Engineer: The target is a cytosolic protein, with this sequence: MAKRINNQSIVGDILNQIIKTNKLESGLNQVSVIDAWKNLMGNGVNNYTRSVSLRNNILYVELTSSVLREELSYGKDKIIKMINEELGKEVVKDVVLR

The starting minibinder is: SLSPEEQKDASDMTGILRDTVQYKLAQGKDPVEVRELGERASRLIEDFVENANLMAFKEALLILRYLQFN

This is the structural model for those sequences.
């Protein structure tokens, strides 16, 4: 009886730890990607960047300039490569410019 | 001559170009090439603003794209 209760409690603790680890990793990846964008793109891009977010390994960037949006659209693969190399891991799989 | 939208595009391109040139020089890119391309793009933007020269605008955009990604 006590052994079964302890096993269910241990499984519950393991599941909670996995969830906390995954949420922490996701939150750290978002902060790291935002910092990577700021460091890699320079003032010419950052001055026209309204927001940057990461969801489901997709980088969403809101831009205030149609010229910049068009310019960057030709280099999405390079942007992905630059950010992932800066982070040392494959965090970004795609970029959406809006 | 230029529409309000085109005036904004020219203004944005000028700011992006200036900041991009400065960033590339700070990264240690070839300063002769970066400055020459920056000056050429600047003159093309002026031609677009003064003469509504759409081909100049398109060429300036290609130069800016090259500077951004090389």
């Amino acid at each position: 009886m006590a052994k079964r209760i302890n096993n269910q409690s241990i499984v519950g603790d393991i599941l909670n730890q996995i969830i906390k680890t995954n949420k922490l990793e996701s939150g750290l990846n978002q902060v790291s990607v935002i910092d990577a964008w700021k460091n890699l793109m320079g003032n010419g891009v950052n001055n026209y960047t309204r927001s940057v977010s990461l969801r489901n390994n997709i980088l969403y960037v809101e831009l205030t300039s149609s010229v910049l949006r068009e310019e960057l659209s030709y280099g999405k693969d390079k942007i992905i490569k630059m950010i992932n190399e800066e982070l040392g891991k494959e965090v970004v799989k795609d970029v959406v410019l809006r | 001559s230029l529409s309000p939208e085109e005036q904004k595009d020219a203004s944005d391109m000028t700011g992006i170009l200036r900041d991009t040139v400065q960033y590339k020089l700070a990264q240690g890119k070839d300063p002769v090439e970066v400055r020459e391309l920056g000056e050429r793009a600047s003159r093309l933007i002026e031609d677009f603003v003064e003469n509504a020269n759409l081909m100049a605008f398109k060429e300036a955009l290609l130069i800016l794209r090259y500077l951004q990604f090389n």

Analyst: Every structure here, and every judgment that binding rises, falls or holds, is computed rather than measured.

Engineer: In the binder, Asp9 touches target Val67, Asp12 and Asp19 hydrogen-bond to target Ser65 and Asn47, and Phe69 rests against target Leu72, Gly75, Lys78 and Ile79. Does the D9I/D12W/D19N/F69V variant lose affinity?

Analyst: Yes, predicted affinity falls steeply, and no reliable bound structure emerges. Removing three carboxylates and a well-packed ring could hurt in several ways, so no single swap can be blamed.

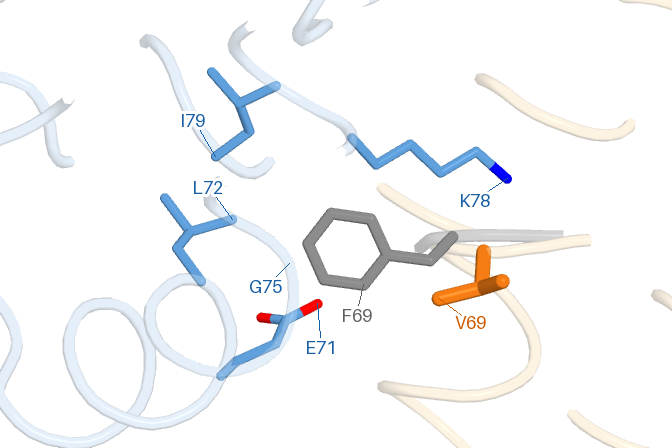
F69V is overlaid on the earlier pose, with the old side chain gray, the new one orange, and target residues including Leu72, Lys78 and Ile79 blue. Throughout, dashed lines are the polar contacts of just the one model drawn; the text counts only contacts that most of the models share.

Engineer: Binder Ile16 lies against target Tyr48 and Leu68, while binder Leu64, Arg65 and Gln68 all meet target Glu71. True or false: I16A/L64E/R65G/Q68M would boost affinity.

Analyst: False; computed affinity goes far down, leaving the placement uncertain. Adding an acid and removing arginine near target Glu71 may create repulsion, and glycine may loosen the binder's third helix.

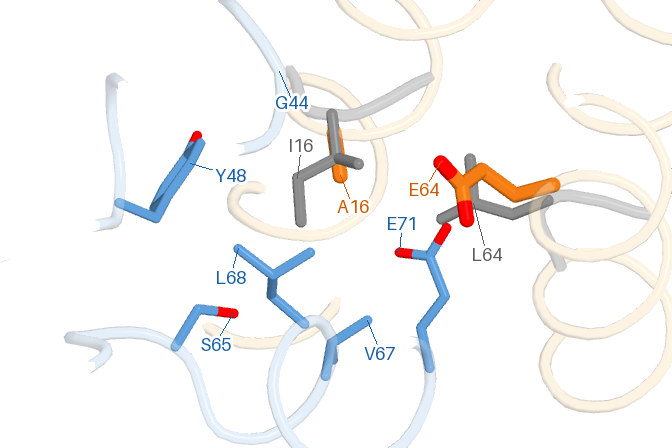
I16A and L64E are overlaid on the earlier pose near target Tyr48, Leu68 and Glu71.

Engineer: What's the binding verdict on I16Q/D19S/Y23L/L61K? Besides binder Ile16 and Asp19, this changes Tyr23, which hydrogen-bonds to the backbone of target Asn39 and Leu40, and Leu61, which grazes target Val67 and Glu70.

Analyst: Unfavorable: much weaker predicted binding, with no dependable pose. Glutamine puts a polar group into a hydrophobic contact, and leucine cannot make tyrosine's hydrogen bonds; either might contribute.

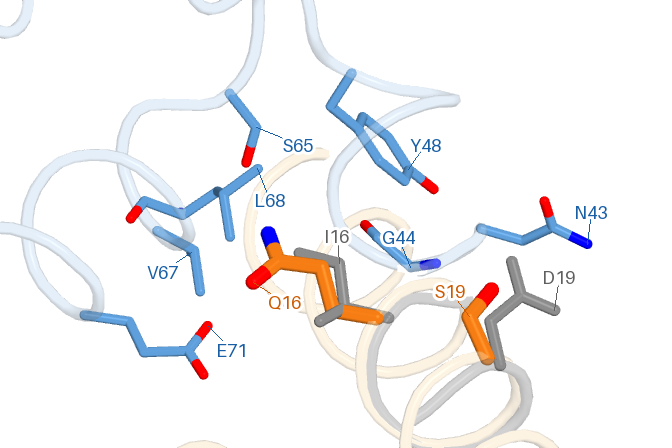
I16Q and D19S are overlaid on the earlier pose near target Asn43, Tyr48 and Leu68.

Engineer: Binder Phe57, on the third helix, only brushes target Val67. Does F57A lose affinity?

Analyst: Yes, the predicted loss is large, and the binder has no clear placement. So slight a contact doesn't explain that; perhaps the ring supports the binder's own fold.

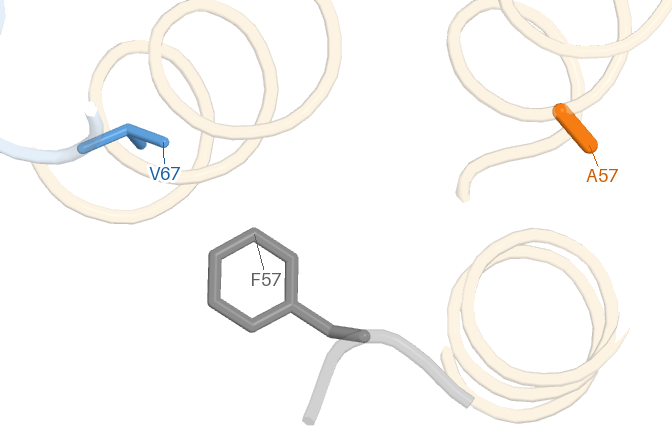
F57A is overlaid on the earlier pose beside target Val67.

Engineer: True or false: D9L/Y23A/R65V/Q68E would boost affinity. Binder Asp9 and Tyr23 touch target Val67 and Gly42 respectively, while binder Arg65 and Gln68 meet target Glu71.

Analyst: False; modelled affinity drops sharply, and the new contacts can't be trusted. One possibility is that target Glu71 fares poorly when it loses a positive neighbor and gains a negative one.

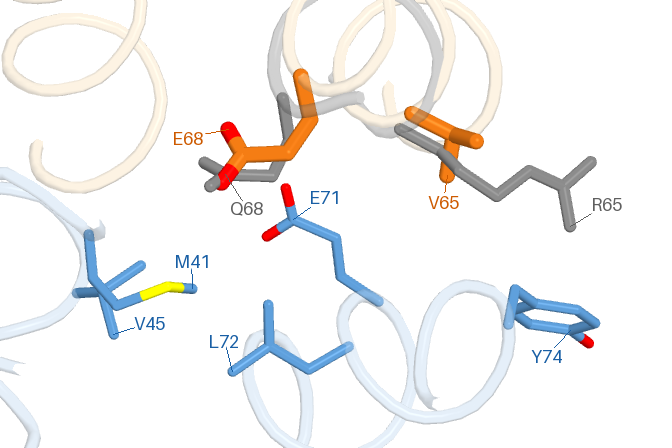
Q68E and R65V are overlaid on the earlier pose near target Val45, Glu71 and Tyr74.

Engineer: What's the verdict on D9V/D19K/Y23E/Q68I? The original binder residues contact target Val67, Asn47, Gly42 and Glu71, in that order.

Analyst: Unfavorable: binding is expected to be far weaker, and the pose is unresolved. Reversing the charge of binder Asp19 could disrupt its hydrogen bond, but this variant doesn't separate the four swaps.

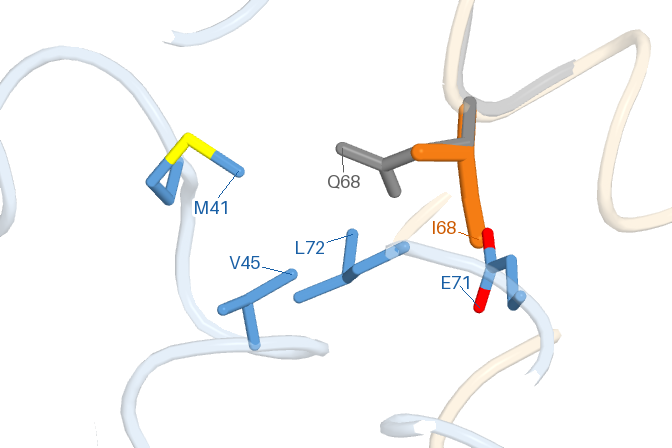
Q68I is overlaid on the earlier pose near target Met41, Val45, Glu71 and Leu72.

Engineer: Does I16A alone lose affinity? It trims the first-helix isoleucine that sits against target Tyr48 and Leu68.

Analyst: Yes, much of the predicted affinity is lost, along with any convincing pose. Alanine is probably too short to reach those target side chains, which suggests that binder Ile16 is a hydrophobic anchor.

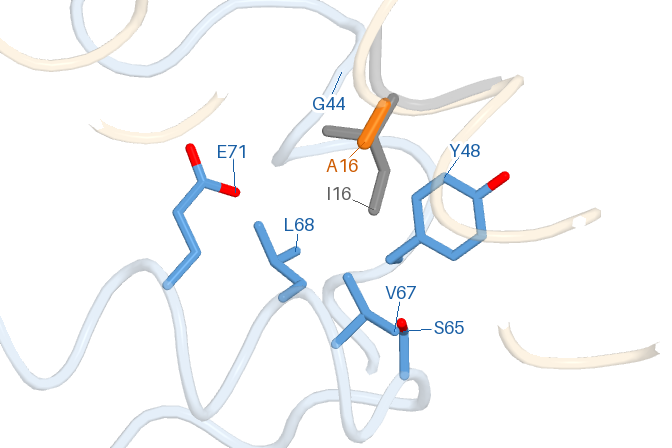
I16A is overlaid on the earlier pose beside target Tyr48 and Leu68.

Engineer: Binder Asp12 and Ile16 share target Tyr48, binder Leu64 meets target Glu71, and binder Phe69 covers the patch around target Gly75. True or false: D12Y/I16W/L64Y/F69S would boost affinity.

Analyst: False; computed affinity goes far down, with no settled complex. Two bulky aromatics may crowd target Tyr48, while serine offers little to replace phenylalanine's surface.

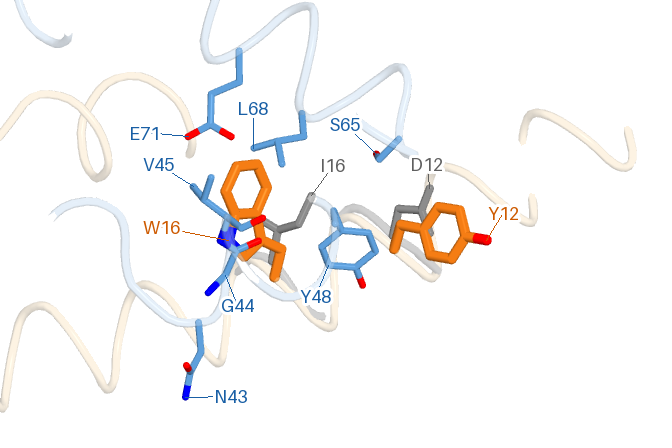
I16W and D12Y are overlaid on the earlier pose near target Tyr48, Ser65 and Leu68.

Engineer: What's the verdict on G15S/I16V/R65V/F69N? Binder Gly15 skims target Tyr48 and binder Ile16 presses against it, while binder Arg65 and Phe69 line the target helix from Glu71 to Ile79.

Analyst: Unfavorable: far weaker binding is predicted, without a trustworthy arrangement. Shortening three contacting side chains plausibly removes too much packing, even though isoleucine to valine looks mild.

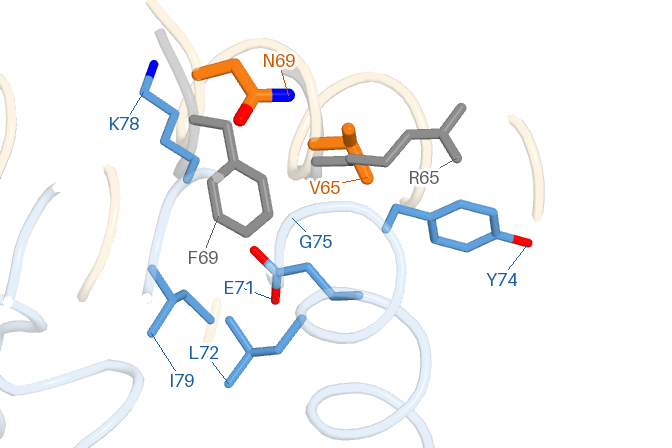
F69N and R65V are overlaid on the earlier pose near target Glu71, Tyr74 and Ile79.

Engineer: Does D12R/D19A/Y23K/L64V lose affinity? Binder Asp12, Asp19 and Tyr23 all hydrogen-bond to the target, and binder Leu64 leans on target Glu71.

Analyst: Yes, predicted affinity falls heavily, and the docking is uncertain. The first helix becomes much more positive and has three hydrogen-bonding groups replaced, which may spoil its fit. The starting design remains the current lead.

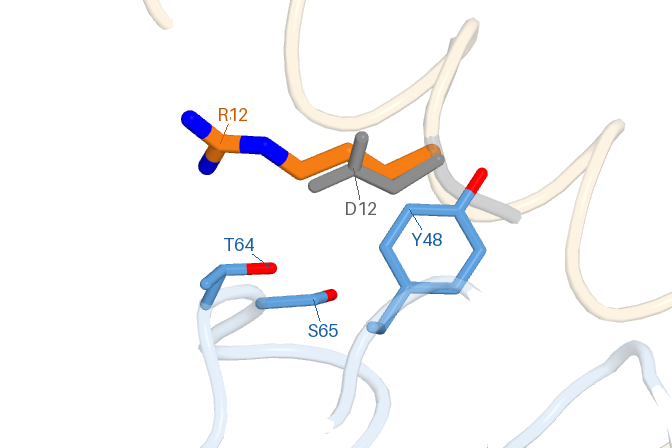
D12R is overlaid on the earlier pose near target Tyr48, Thr64 and Ser65.

Engineer: True or false: Q68I alone would boost affinity. Binder Gln68 rests against target Glu71.

Analyst: True, predicted affinity goes up greatly, and this becomes the current lead. Binder Ile68 reaches target Val45 and Leu72, a nonpolar patch that probably suits it better than an amide. Binder Arg65 gains a salt bridge to target Glu71, and binder Leu61 settles against target Val67, although binder Leu64 loses its contact. The same swap evidently could not offset D9V/D19K/Y23E earlier, so a losing combination can hide a useful change.

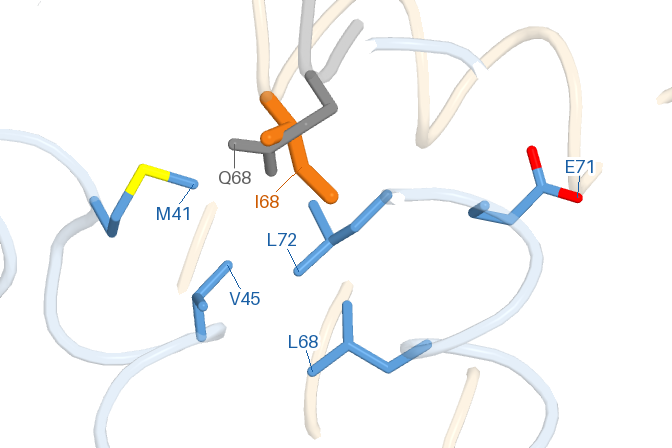
Q68I is shown with target Val45, Glu71 and Leu72.

Engineer: In the current lead, binder Asp9 hydrogen-bonds to target Ser66 and touches target Val67. What's the verdict on D9I?

Analyst: Unfavorable: weaker modelled binding, so Asp9 stays. Isoleucine still touches target Val67 but gives up the hydrogen bond. Binder Lys8, Asp12 and Phe57 also lose contacts with target Thr64, Tyr48 and Val67 respectively. The aspartate may help seat this end of the helix.

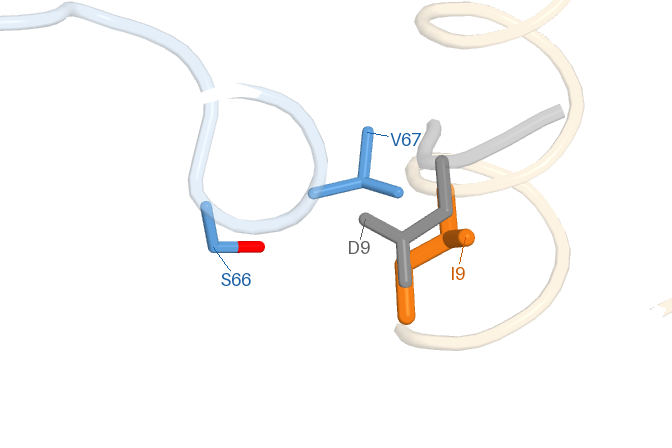
D9I is shown beside target Ser66 and Val67.

Engineer: Binder Lys8 and Tyr23 hydrogen-bond to the target backbone at Thr64 and Asn39. Binder Phe57 and Leu61 lie against target Val67, with the leucine also meeting target Glu71. Does K8E/Y23E/F57Y/L61Q lose affinity?

Analyst: No, it gains predicted affinity, and all four swaps enter the current lead. Binder Glu23 hydrogen-bonds to target Asn43, and binder Gln61 to target Glu71. Binder Glu8 has no stable partner, and binder Tyr57 only grazes target Val67. Binder Asp12 and Ile16 gain contact with that valine, while binder Asp12 and Asp19 shed some other packing. The new hydrogen bonds may outweigh the losses, but no swap is isolated.

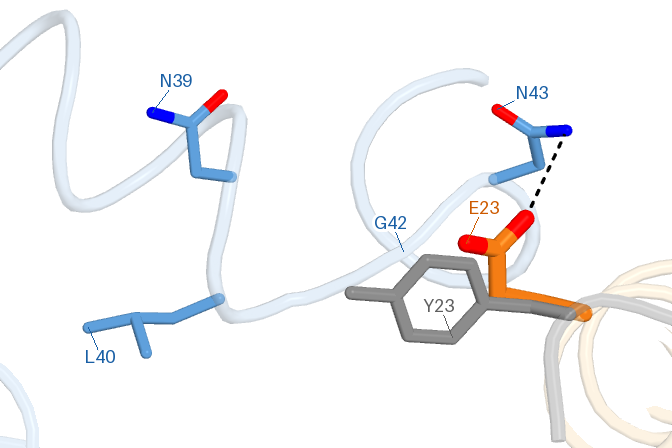
Y23E is shown with target Asn39, Leu40, Gly42 and Asn43.

Engineer: Binder Ile16 now touches target Tyr48, Val67 and Leu68, and binder Phe69 still covers target Leu72, Gly75, Lys78 and Ile79. True or false: I16Q/F69V would boost affinity.

Analyst: False; expected affinity plunges, and no credible pose remains. Making one side chain polar and the other smaller probably weakens the hydrophobic grip of both helices.

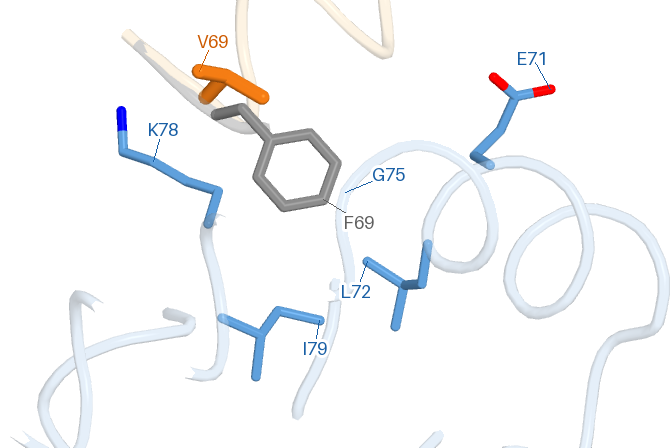
F69V is overlaid on the earlier pose near target Leu72, Gly75, Lys78 and Ile79.

Engineer: What's the verdict on E8K/E23D? Binder Glu8 makes no lasting contact, while binder Glu23 touches target Gly42 and hydrogen-bonds to target Asn43.

Analyst: Favorable: stronger predicted binding, making this the current lead. Binder Asp23 nestles against target Gly42 and Asn43 and hydrogen-bonds to the backbone of target Asn43 and Gly44. The restored binder Lys8 only brushes target Thor64. Binder Gln61 adds a hydrogen bond to target Glu70, and binder Asp12 shifts its packing from target Val67 to Ser65. A short carboxylate may suit the backbone amides at the start of that target helix, though the lysine could also contribute.

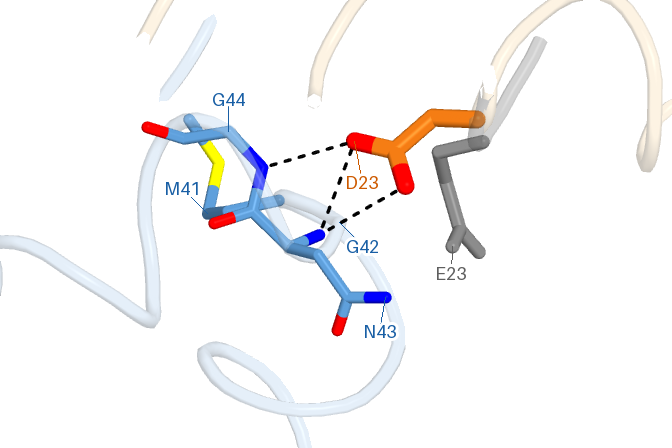
E23D is shown with target Gly42, Asn43 and Gly44.

Engineer: Does D12N/T20H/Y57R/R65I lose affinity? Binder Asp12 hydrogen-bonds to target Ser65, binder Thr20 and Tyr57 lightly touch target Gly44 and Val67, and binder Arg65 pairs with target Glu71 while lying against target Tyr74.

Analyst: Yes, the computed loss is large, with no reliable complex, so none of these swaps is kept. Isoleucine cannot preserve the salt bridge, which is one plausible cause among several.

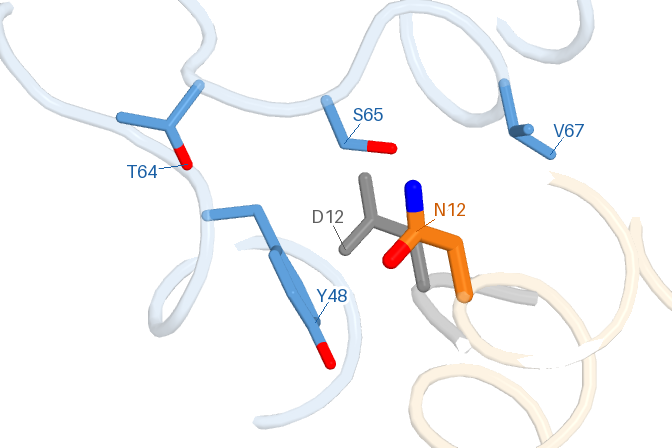
D12N is overlaid with target Tyr48, Thor64, Ser65 and Val67 in view.

Engineer: Which design comes out best overall?

Analyst: The one carrying Y23D/F57Y/L61Q/Q68I relative to the start. It is predicted to bind far better, with a confidently modelled interface: SLSPEEQKDASDMTGILRDTVQDKLAQGKDPVEVRELGERASRLIEDFVENANLMAYKEAQLILRYLIFN

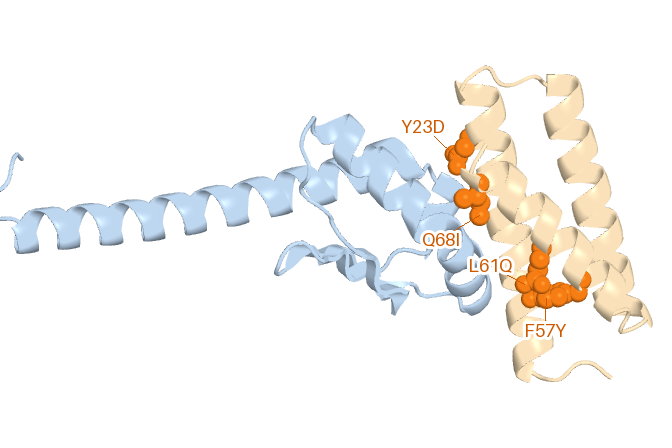
The final complex shows the target in pale blue and the binder in pale orange, with side chains that differ from the start as orange spheres.

Engineer: What does this target want from a binder?

Analyst: The predictions favor hydrophobic anchors on two helices, bordered by polar contacts. On the binder's first helix, that means Ile16 against target Tyr48, Val67 and Leu68, with binder Met13 also meeting that valine. Aspartates are favored at binder positions 9, 12, 19 and 23, the last three hydrogen-bonding to target Ser65, Asn47 and the backbone of Asn43 and Gly44.

On the third helix, they favor binder Gln61 and Arg65 facing target Glu70 and Glu71, and binder Phe69 over target Leu72 and Ile79, though none of these positions is changed alone. Isoleucine at binder position 68 gives the clearest single predicted gain, although its contacts with target Val45 and Leu72 are not among the final model's steady ones. An aromatic ring appears preferable at binder position 57 despite its slight contact.

The predictions argue against cutting binder positions 16 or 57 down to alanine, or putting isoleucine at position 9. More tentatively, since the evidence comes from combined swaps, they discourage shrinking binder Phe69, removing Arg65, or replacing Asp12 and Asp19.